The target is a MerR family transcriptional regulator from Calditrichota.

Target sequence, whose residues carry no prefix: MKGQFFMDEIVRVTMNIDQAELLKVREVCELLSISPHTLRYWEKEFEGYLNPYRSKGGHRLYDDHNIRKLLEIRFLLKEELYSINGAKNRLNISARNR

Starting antibody Fv, with heavy (H:) and light (L:) chains each numbered sequentially: VH: QVQLQESGPGLVKPSETLSLTCTVSGGSIKISFLAWGWIRQPPGKGLEWIGSIHYTGTTFYNPSLKSRVTISVDTSKNQFSLKMNSMTAADTAVYYCARALAYPDPRNPGSVLYYFDYWGQGTLVTVSS VL: QSALTQPPSVSGAPGQRVAISCTGSSADVIVGNNVHWYQQLPRTAPKLLIYGSSSRPSGVPDRFSGSQSGTSASLVITGLQPEDEADYFCQSIDYSASRIVFGTGTKVTVL

Folding the sequences together gives this model.
């Protein structure tokens, strides 16, 4: 065993859970260490890529799928320092490469 | 806004079982890419990871401690717990609970980022007769 | 438990630059961008300072920076402040030992 089992098990648990709780805006912001202003800005700029659900009261709710997309956006914008357009191109390049 | 708080006895006799509970407030424990960890620090020394649990009950243990450690989760109370059997003086430490994010490394997908973004204040556990 | 080795101490005057190394015992310990850093002020819990080798969570000053190359990682503090006097730990996954590991710790002293 090269330690690959440990890593694979972590990924399996975090990636394949179908019972994950939907997160409110505040919870997403604390999870990703971003401001609500930043999240709102990303929702506008990445409209159509990010598709959060709405509660009965109209509040935004995030599933695992959308949070993984936010992690990608955070990586490109905050860590790799892409421009907004650069990040959109990078995400579209991945989708086009089929 | 997420807060973690350890609770349990500060004094444990040799050979007895340590039992600690971490209460999570300001956020849900039922989040798929989170893990809930226990880390200890002997006085004046470094940090040792004991183990972690996912809200589904899946556990990951430090192999050096695995034979005497049980970590459990109670999602209805937003809590997770540590039991460590056969305590000795060498187990005297501050015990922290902590929240971890765990997801594939975007720059190296064959690897995982696993880091602790919120910690409890810690509780000193002394093992003494 | 010395999968990640750090110098025991470093020091600098206010305004100076200090660097803290974190050296993995093998290529299975420091992999990709898996090194994270924590600051521990006296008598407090650790606080996340850097994740994913070089990323700062919200609220961490930009005078803290991280990098990683080969089996080593580095935390750099520029413009050293008195409040930066603390213990600093790196952290990664040791894949060969199937465990999360913390570095040996470095005390930063501000002169």
């Amino acid at each position: 065993m090269k330690g690959q089992f440990f890593m694979d098990e972590i990924v399996r648990v975090t990636m394949n859970i179908d019972q994950a709780e939907l997160l409110k805006v505040r919870e997403v912001c604390e999870l990703l260490s971003i401001s609500p202003h930043t999240l709102r800005y990303w929702e506008k700029e990445f409209e159509g890529y990010l598709n959060p659900y709405r509660s009965k009261g109209g509040h935004r709710l995030y599933d695992d799928h959308n949070i993984r997309k936010l992690l990608e956006i955070r990586f490109l914008l905050k860590e790799e320092l892409y421009s907004i357009n650069g990040a959109k191109n990078r995400l579209n390049i991945s989708a086009r490469n089929r | 806004q997420v807060q973690l708080q350890e609770s349990g006895p500060g004094l444990v006799k040799p050979s007895e079982t340590l039992s600690l509970t971490c209460t999570v407030s300001g956020g849900s424990i039922k989040i798929s890419f989170l893990a809930w960890g226990w880390i200890r620090q002997p006085p004046g020394k470094g940090l040792e990871w004991i183990g972690s649990i996912h809200y589904t009950g899946t556990t990951f243990y430090n192999p050096s401690l695995k034979s005497r450690v049980t970590i459990s989760v109670d999602t209805s109370k937003n809590q997770f717990s540590l039991k460590m059997n056969s305590m000795t003086a060498a187990d005297t430490a501050v015990y922290y609970c902590a929240r971890a994010l765990a997801y594939p490394d975007p720059r190296n997908p064959g690897s995982v980022l696993y880091y602790f973004d919120y910690w409890g204040q810690g509780t000193l556990v002394t093992v003494s007769s | 438990q010395s999968a990640l080795t750090q110098p025991p101490s470093v020091s600098g005057a206010p305004g100076q630059r200090v660097a803290i190394s974190c050296t993995g015992s093998s290529a299975d310990v420091i992999v990709g961008n898996n090194v994270h850093w924590y600051q521990q002020l006296p008598r407090t819990a650790p606080k996340l300072l850097i994740y994913g080798s070089s990323s700062r969570p919200s609220g961490v000053p930009d005078r803290f920076s991280g990098s990683q190359s080969g089996t080593s990682a580095s935390l750099v503090i520029t413009g050293l402040q008195p409040e930066d006097e603390a213990d600093y730990f790196c952290q990664s996954i040791d894949y060969s030992a199937s465990r999360i590991v913390f570095g040996t710790g470095t005390k930063v002293t501000v002169l």

All structures and binding changes described here are computed predictions, not measurements.

The first mutant is H:Y115A, in CDR-H3, where the tyrosine hydrogen-bonds to the target's R74. The model suggests that this change leaves affinity far lower than in the starting design, our initial reference. Alanine makes no lasting contact, and L:S58 loses its backbone hydrogen bond to S33. A methyl group is probably too short and too nonpolar to engage the arginine.

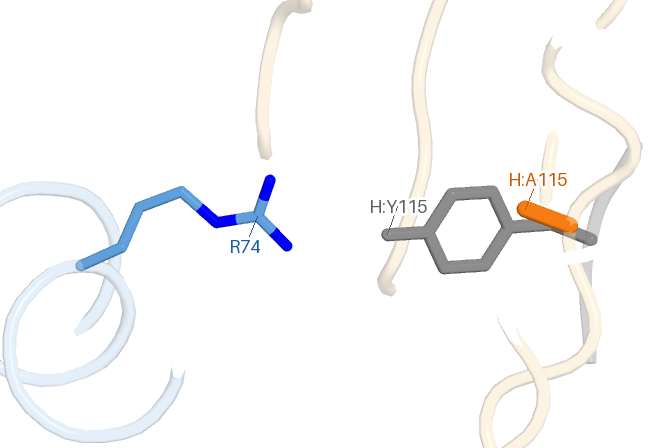
H:Y115A beside R74, with the old side chain in gray, the new one in orange and the target in blue. Dashes in these pictures mark polar contacts in a single prediction; the text follows the consensus of the predictions, so the two can differ.

L:Y95E changes a CDR-L3 tyrosine that rests against M7. With this change, the binder's predicted hold on the target tightens, and the mutant becomes the reference. The glutamate touches G3, Q4, F6 and M7 and hydrogen-bonds to the backbone from Q4 through M7, while L:I93 also reaches M7. A helix begins here, and its exposed backbone NH groups plausibly suit a carboxylate.

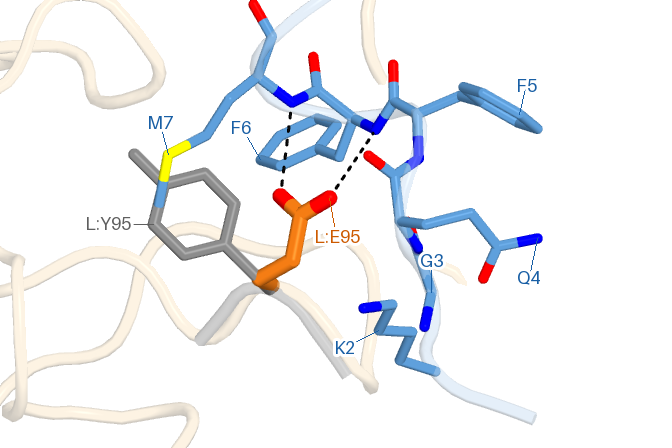
L:Y95E with target residues K2 through M7.

In the same loop, L:S98T adds a methyl group to a serine that touches F6. This mutant is predicted to show weaker binding than the reference. Threonine still touches F6, so the contacts do not explain the drop.

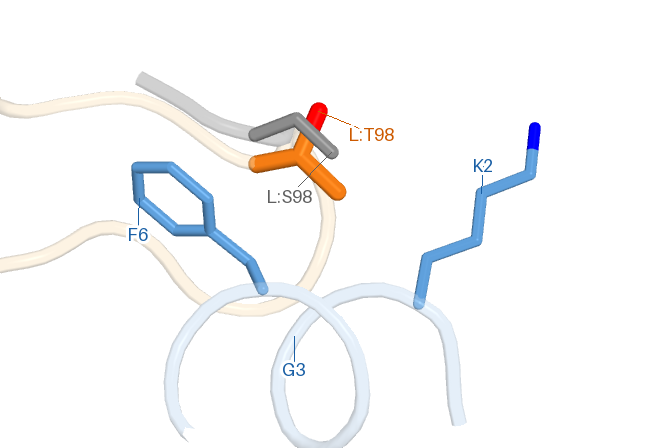
L:S98T with the target's K2, G3 and F6.

H:V112T alters a CDR-H3 valine lying against M7. The prediction is for binding to go down relative to the reference. Threonine has much the same shape and keeps the contact, but a hydroxyl is probably a poorer neighbor for methionine than the methyl it replaces.

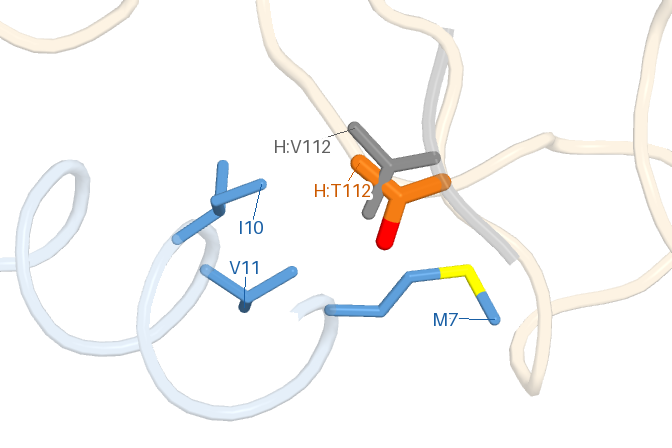
H:V112T with the target's M7, I10 and V11.

H:Y115F removes just the hydroxyl from the tyrosine that bonds to R74. Modelled binding by this mutant trails the reference by a wide margin. The ring only grazes R74, and CDR-H1 gives up packing against E21 and L23 as new contacts form with L31, E72 and E80. Since the ring alone falls short, the hydroxyl's hydrogen bond likely matters.

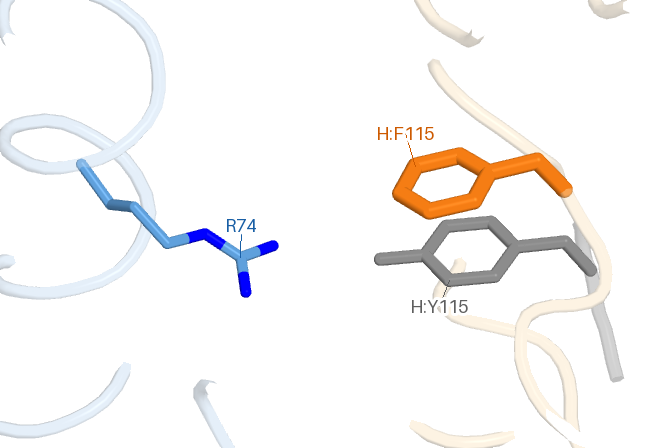
H:Y115F beside the target's R74.

L:Y51Q replaces a framework tyrosine that both lies against R74 and hydrogen-bonds to it. For predicted binding, the change is harmful. Glutamine bonds to E79 instead, and CDR-H1 again loses packing against E21 and L23, despite gains elsewhere. The likely cost is abandoning R74, since a tyrosine can offer an arginine both a flat surface and an oxygen.

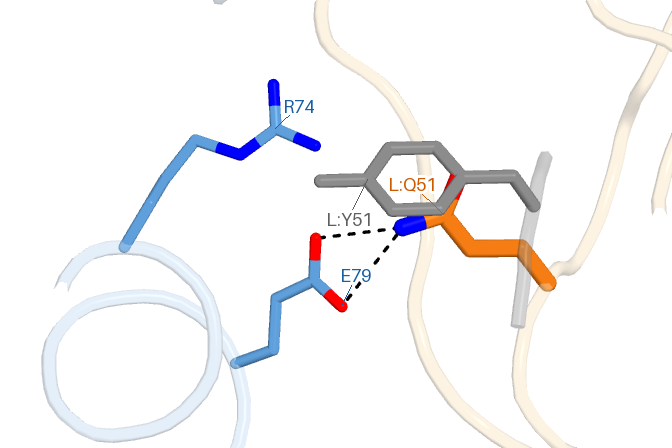
L:Y51Q with the target's R74 and E79.

H:Y115S puts a short, hydroxyl-bearing side chain in place of the tyrosine bonded to R74. The model suggests that affinity ends up far below that of the reference. Serine finds no steady partner, and H:Y103 also loses its bond to R74, contacting R68 instead. Apparently the hydroxyl needs the ring to carry it within reach.

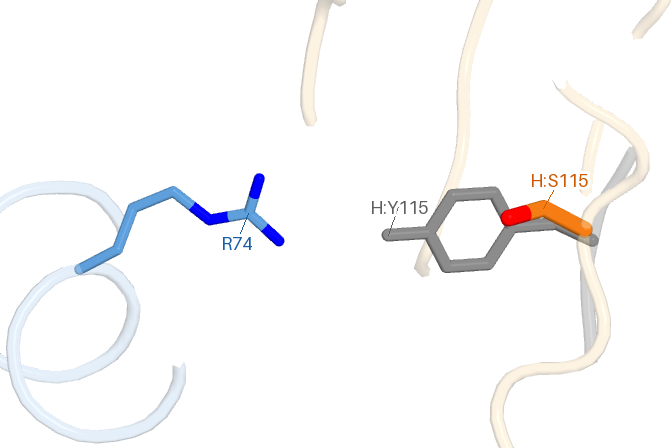
H:Y115S beside the target's R74.

H:S32K changes a CDR-H1 serine that touches I17 and hydrogen-bonds to D64, R68 and the backbone of T14. With lysine here, the computed hold on the target loosens sharply. The new side chain forms a salt bridge with D64 and touches T14 and M15, but the serine's bonds to T14 and R68 vanish, as do nearby bonds from H:K30 to E21 and H:Y55 to D18. Lysine is probably too long for this spot, and the salt bridge does not make up for the disruption.

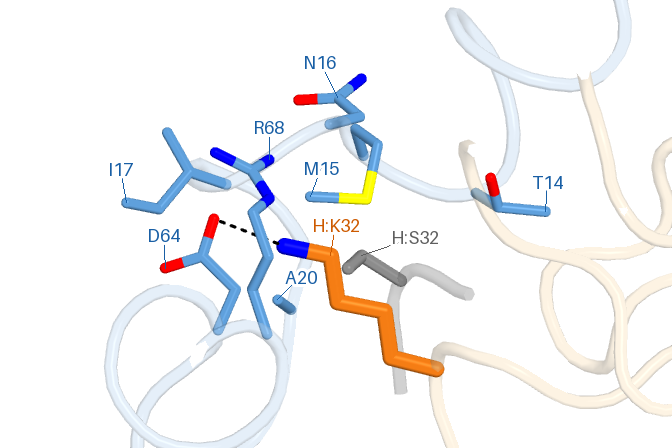
H:S32K among the target's T14, M15, N16, I17, A20, D64 and R68.

H:Y115E swaps the tyrosine's hydrogen-bonding hydroxyl and ring for a negatively charged side chain near R74. This mutant's predicted binding is weaker than that of the reference. Glutamate forms no stable contact, and the bonds from H:Y103 to R74 and H:S32 to R68 disappear. Longer-range attraction to the arginine may explain why the loss is milder than with alanine, phenylalanine or serine.

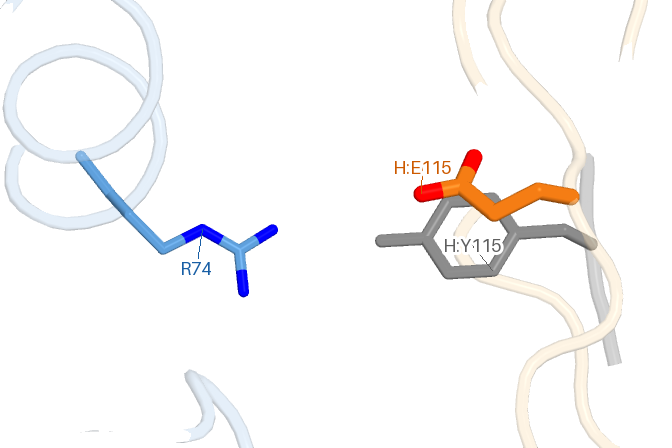
H:Y115E beside the target's R74.

H:A35F enlarges a CDR-H1 alanine that has no steady contact with the target. Predicted binding goes up, and this mutant, which retains L:Y95E, becomes the reference. The ring settles against I10, V13 and T14, and H:W49 now meets F6. Covering this largely nonpolar helix face likely outweighs the loss of the H:S32 bonds to T14 and R68.

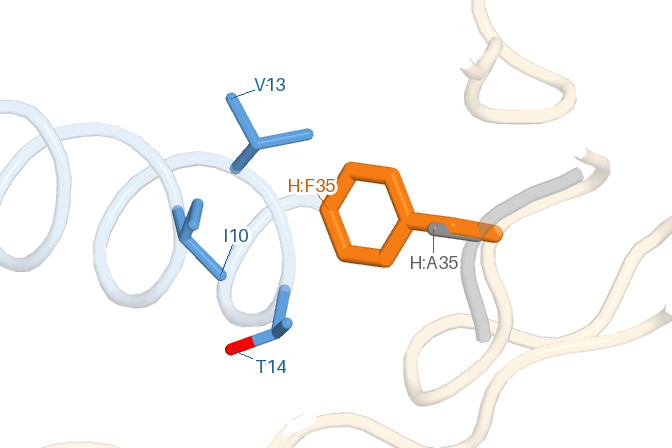
H:A35F with the target's I10, V13 and T14.

Nearby, H:I31F replaces an isoleucine resting against L23. Computed binding by this mutant falls behind that of the reference. The ring touches E21 as well as L23, and H:S32 gains contacts, but the backbone bonds from H:Q1 and H:V2 to E30 and from H:G26 to R26 are lost. The extra bulk may push that edge of the heavy chain out of position.

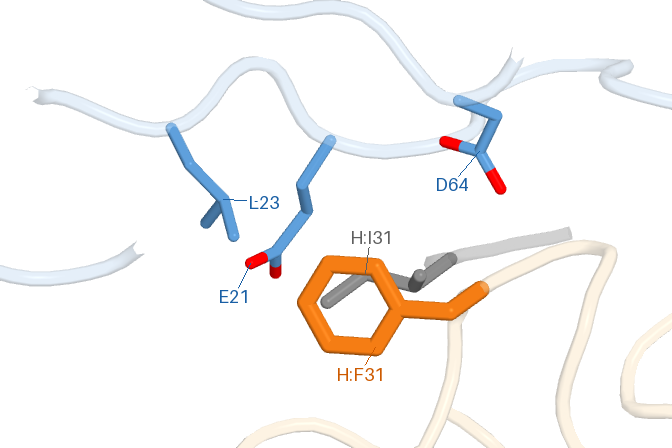
H:I31F with the target's E21, L23 and D64.

H:F33L trims a CDR-H1 phenylalanine that contacts D64 and I67. The change is predicted to benefit binding, and it joins L:Y95E and H:A35F in the reference. Leucine lies against T14 and R68 instead. A smaller, more flexible side chain may fit better between these helices, though the contacts alone do not settle why.

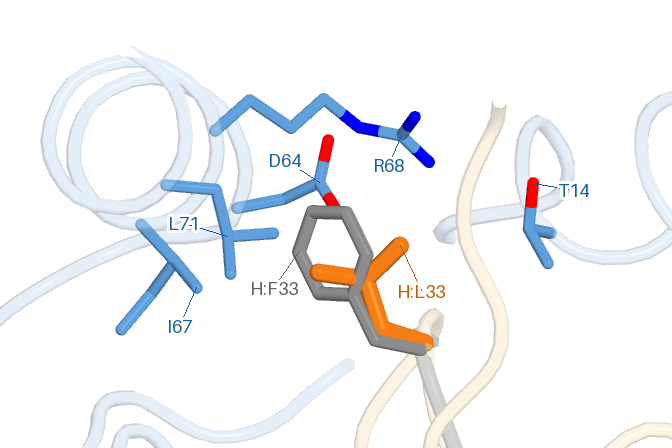
H:F33L among the target's T14, D64, I67, R68 and L71.

L:E95Y restores the original tyrosine in place of the glutamate that touches Q4, F6 and M7 and bonds to the backbone from F5 through M7. The model suggests that affinity stays about where it was, so the reference keeps glutamate. Tyrosine touches G3 and M7 and forms a backbone-to-backbone bond with G3, while H:W49 and L:I100 lose F6 and L:I93 loses M7. The contacts do not explain the tie, but glutamate's earlier advantage seems to depend on the rest of the design.

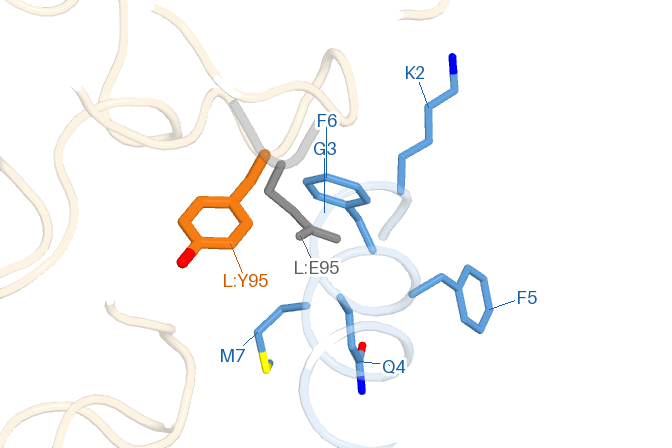
L:E95Y with target residues K2 through M7.

H:T58R changes a CDR-H2 threonine that sits against V13. With arginine here, the predicted hold is essentially unchanged, and the reference stands. The arginine keeps the V13 contact and forms a salt bridge with E9, but it also comes close to the positively charged R12. Attraction and repulsion may roughly cancel.

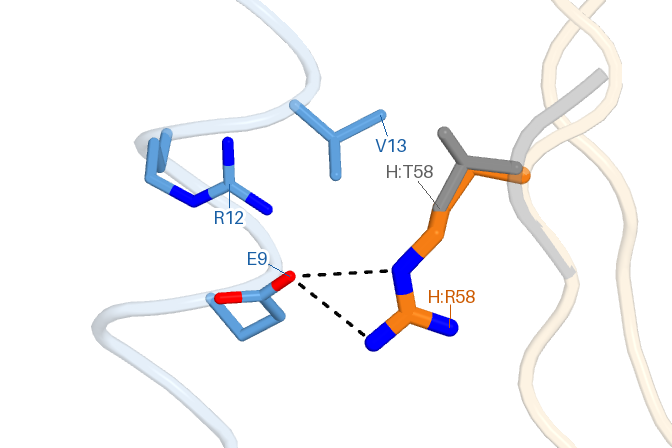
H:T58R with the target's E9, R12 and V13.

L:P57Y replaces a CDR-L2 proline that only brushes S33. This mutant is expected to bind on par with the reference, and it is not carried forward. Tyrosine makes fuller contact with S33, and new contacts form with L31 and M7. However, L:Y51 loses its bond to R74, H:L33 loses T14 and H:L101 loses L31, which probably offsets the gains.

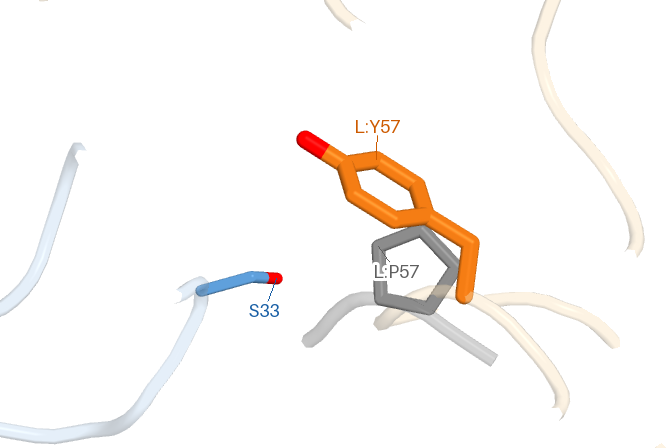
L:P57Y beside the target's S33.

The best design overall combines L:Y95E, H:A35F and H:F33L. It is predicted to bind far better than the starting design, with a confidently modelled interface.

Final sequence: VH: QVQLQESGPGLVKPSETLSLTCTVSGGSIKISLLFWGWIRQPPGKGLEWIGSIHYTGTTFYNPSLKSRVTISVDTSKNQFSLKMNSMTAADTAVYYCARALAYPDPRNPGSVLYYFDYWGQGTLVTVSS VL: QSALTQPPSVSGAPGQRVAISCTGSSADVIVGNNVHWYQQLPRTAPKLLIYGSSSRPSGVPDRFSGSQSGTSASLVITGLQPEDEADYFCQSIDESASRIVFGTGTKVTVL

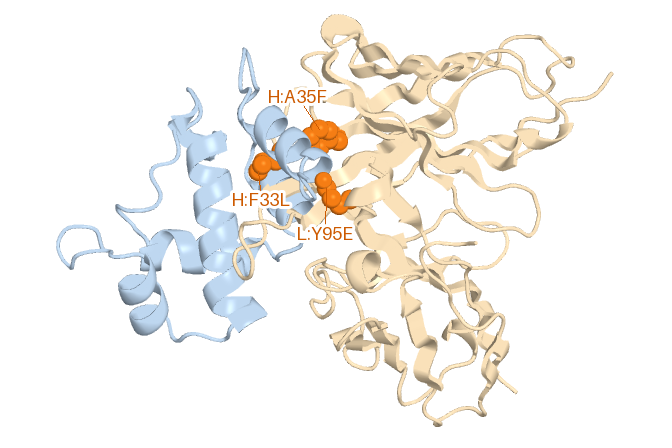
The final complex, with the target in pale blue, the binder in pale orange and side chains that differ from the start as orange spheres.

For this target, the predictions favor tyrosines around R74. H:Y115 is especially sensitive, with every replacement tried lowering predicted binding, and L:Y51 does better than glutamine. H:Y103 also bonds to this arginine, although it was never varied.

Along the target helix bearing F6, M7, I10, V13 and T14, the predictions favor nonpolar cover, notably phenylalanine at H:35 and valine at H:112. Glutamate at L:95 suits the start of that helix, though tyrosine does about as well in the final setting, and serine is preferred to threonine at L:98. In CDR-H1, modest side chains fare better at H:31 to H:33: isoleucine against L23, serine bonded to D64, and leucine against T14 and R68.

The changes to avoid are those that give up hydrogen bonds to R74, add bulk at H:31 or H:32, or bring a polar group to H:112. A new salt bridge offers no predicted gain here when it disrupts neighboring bonds or places a like charge close by.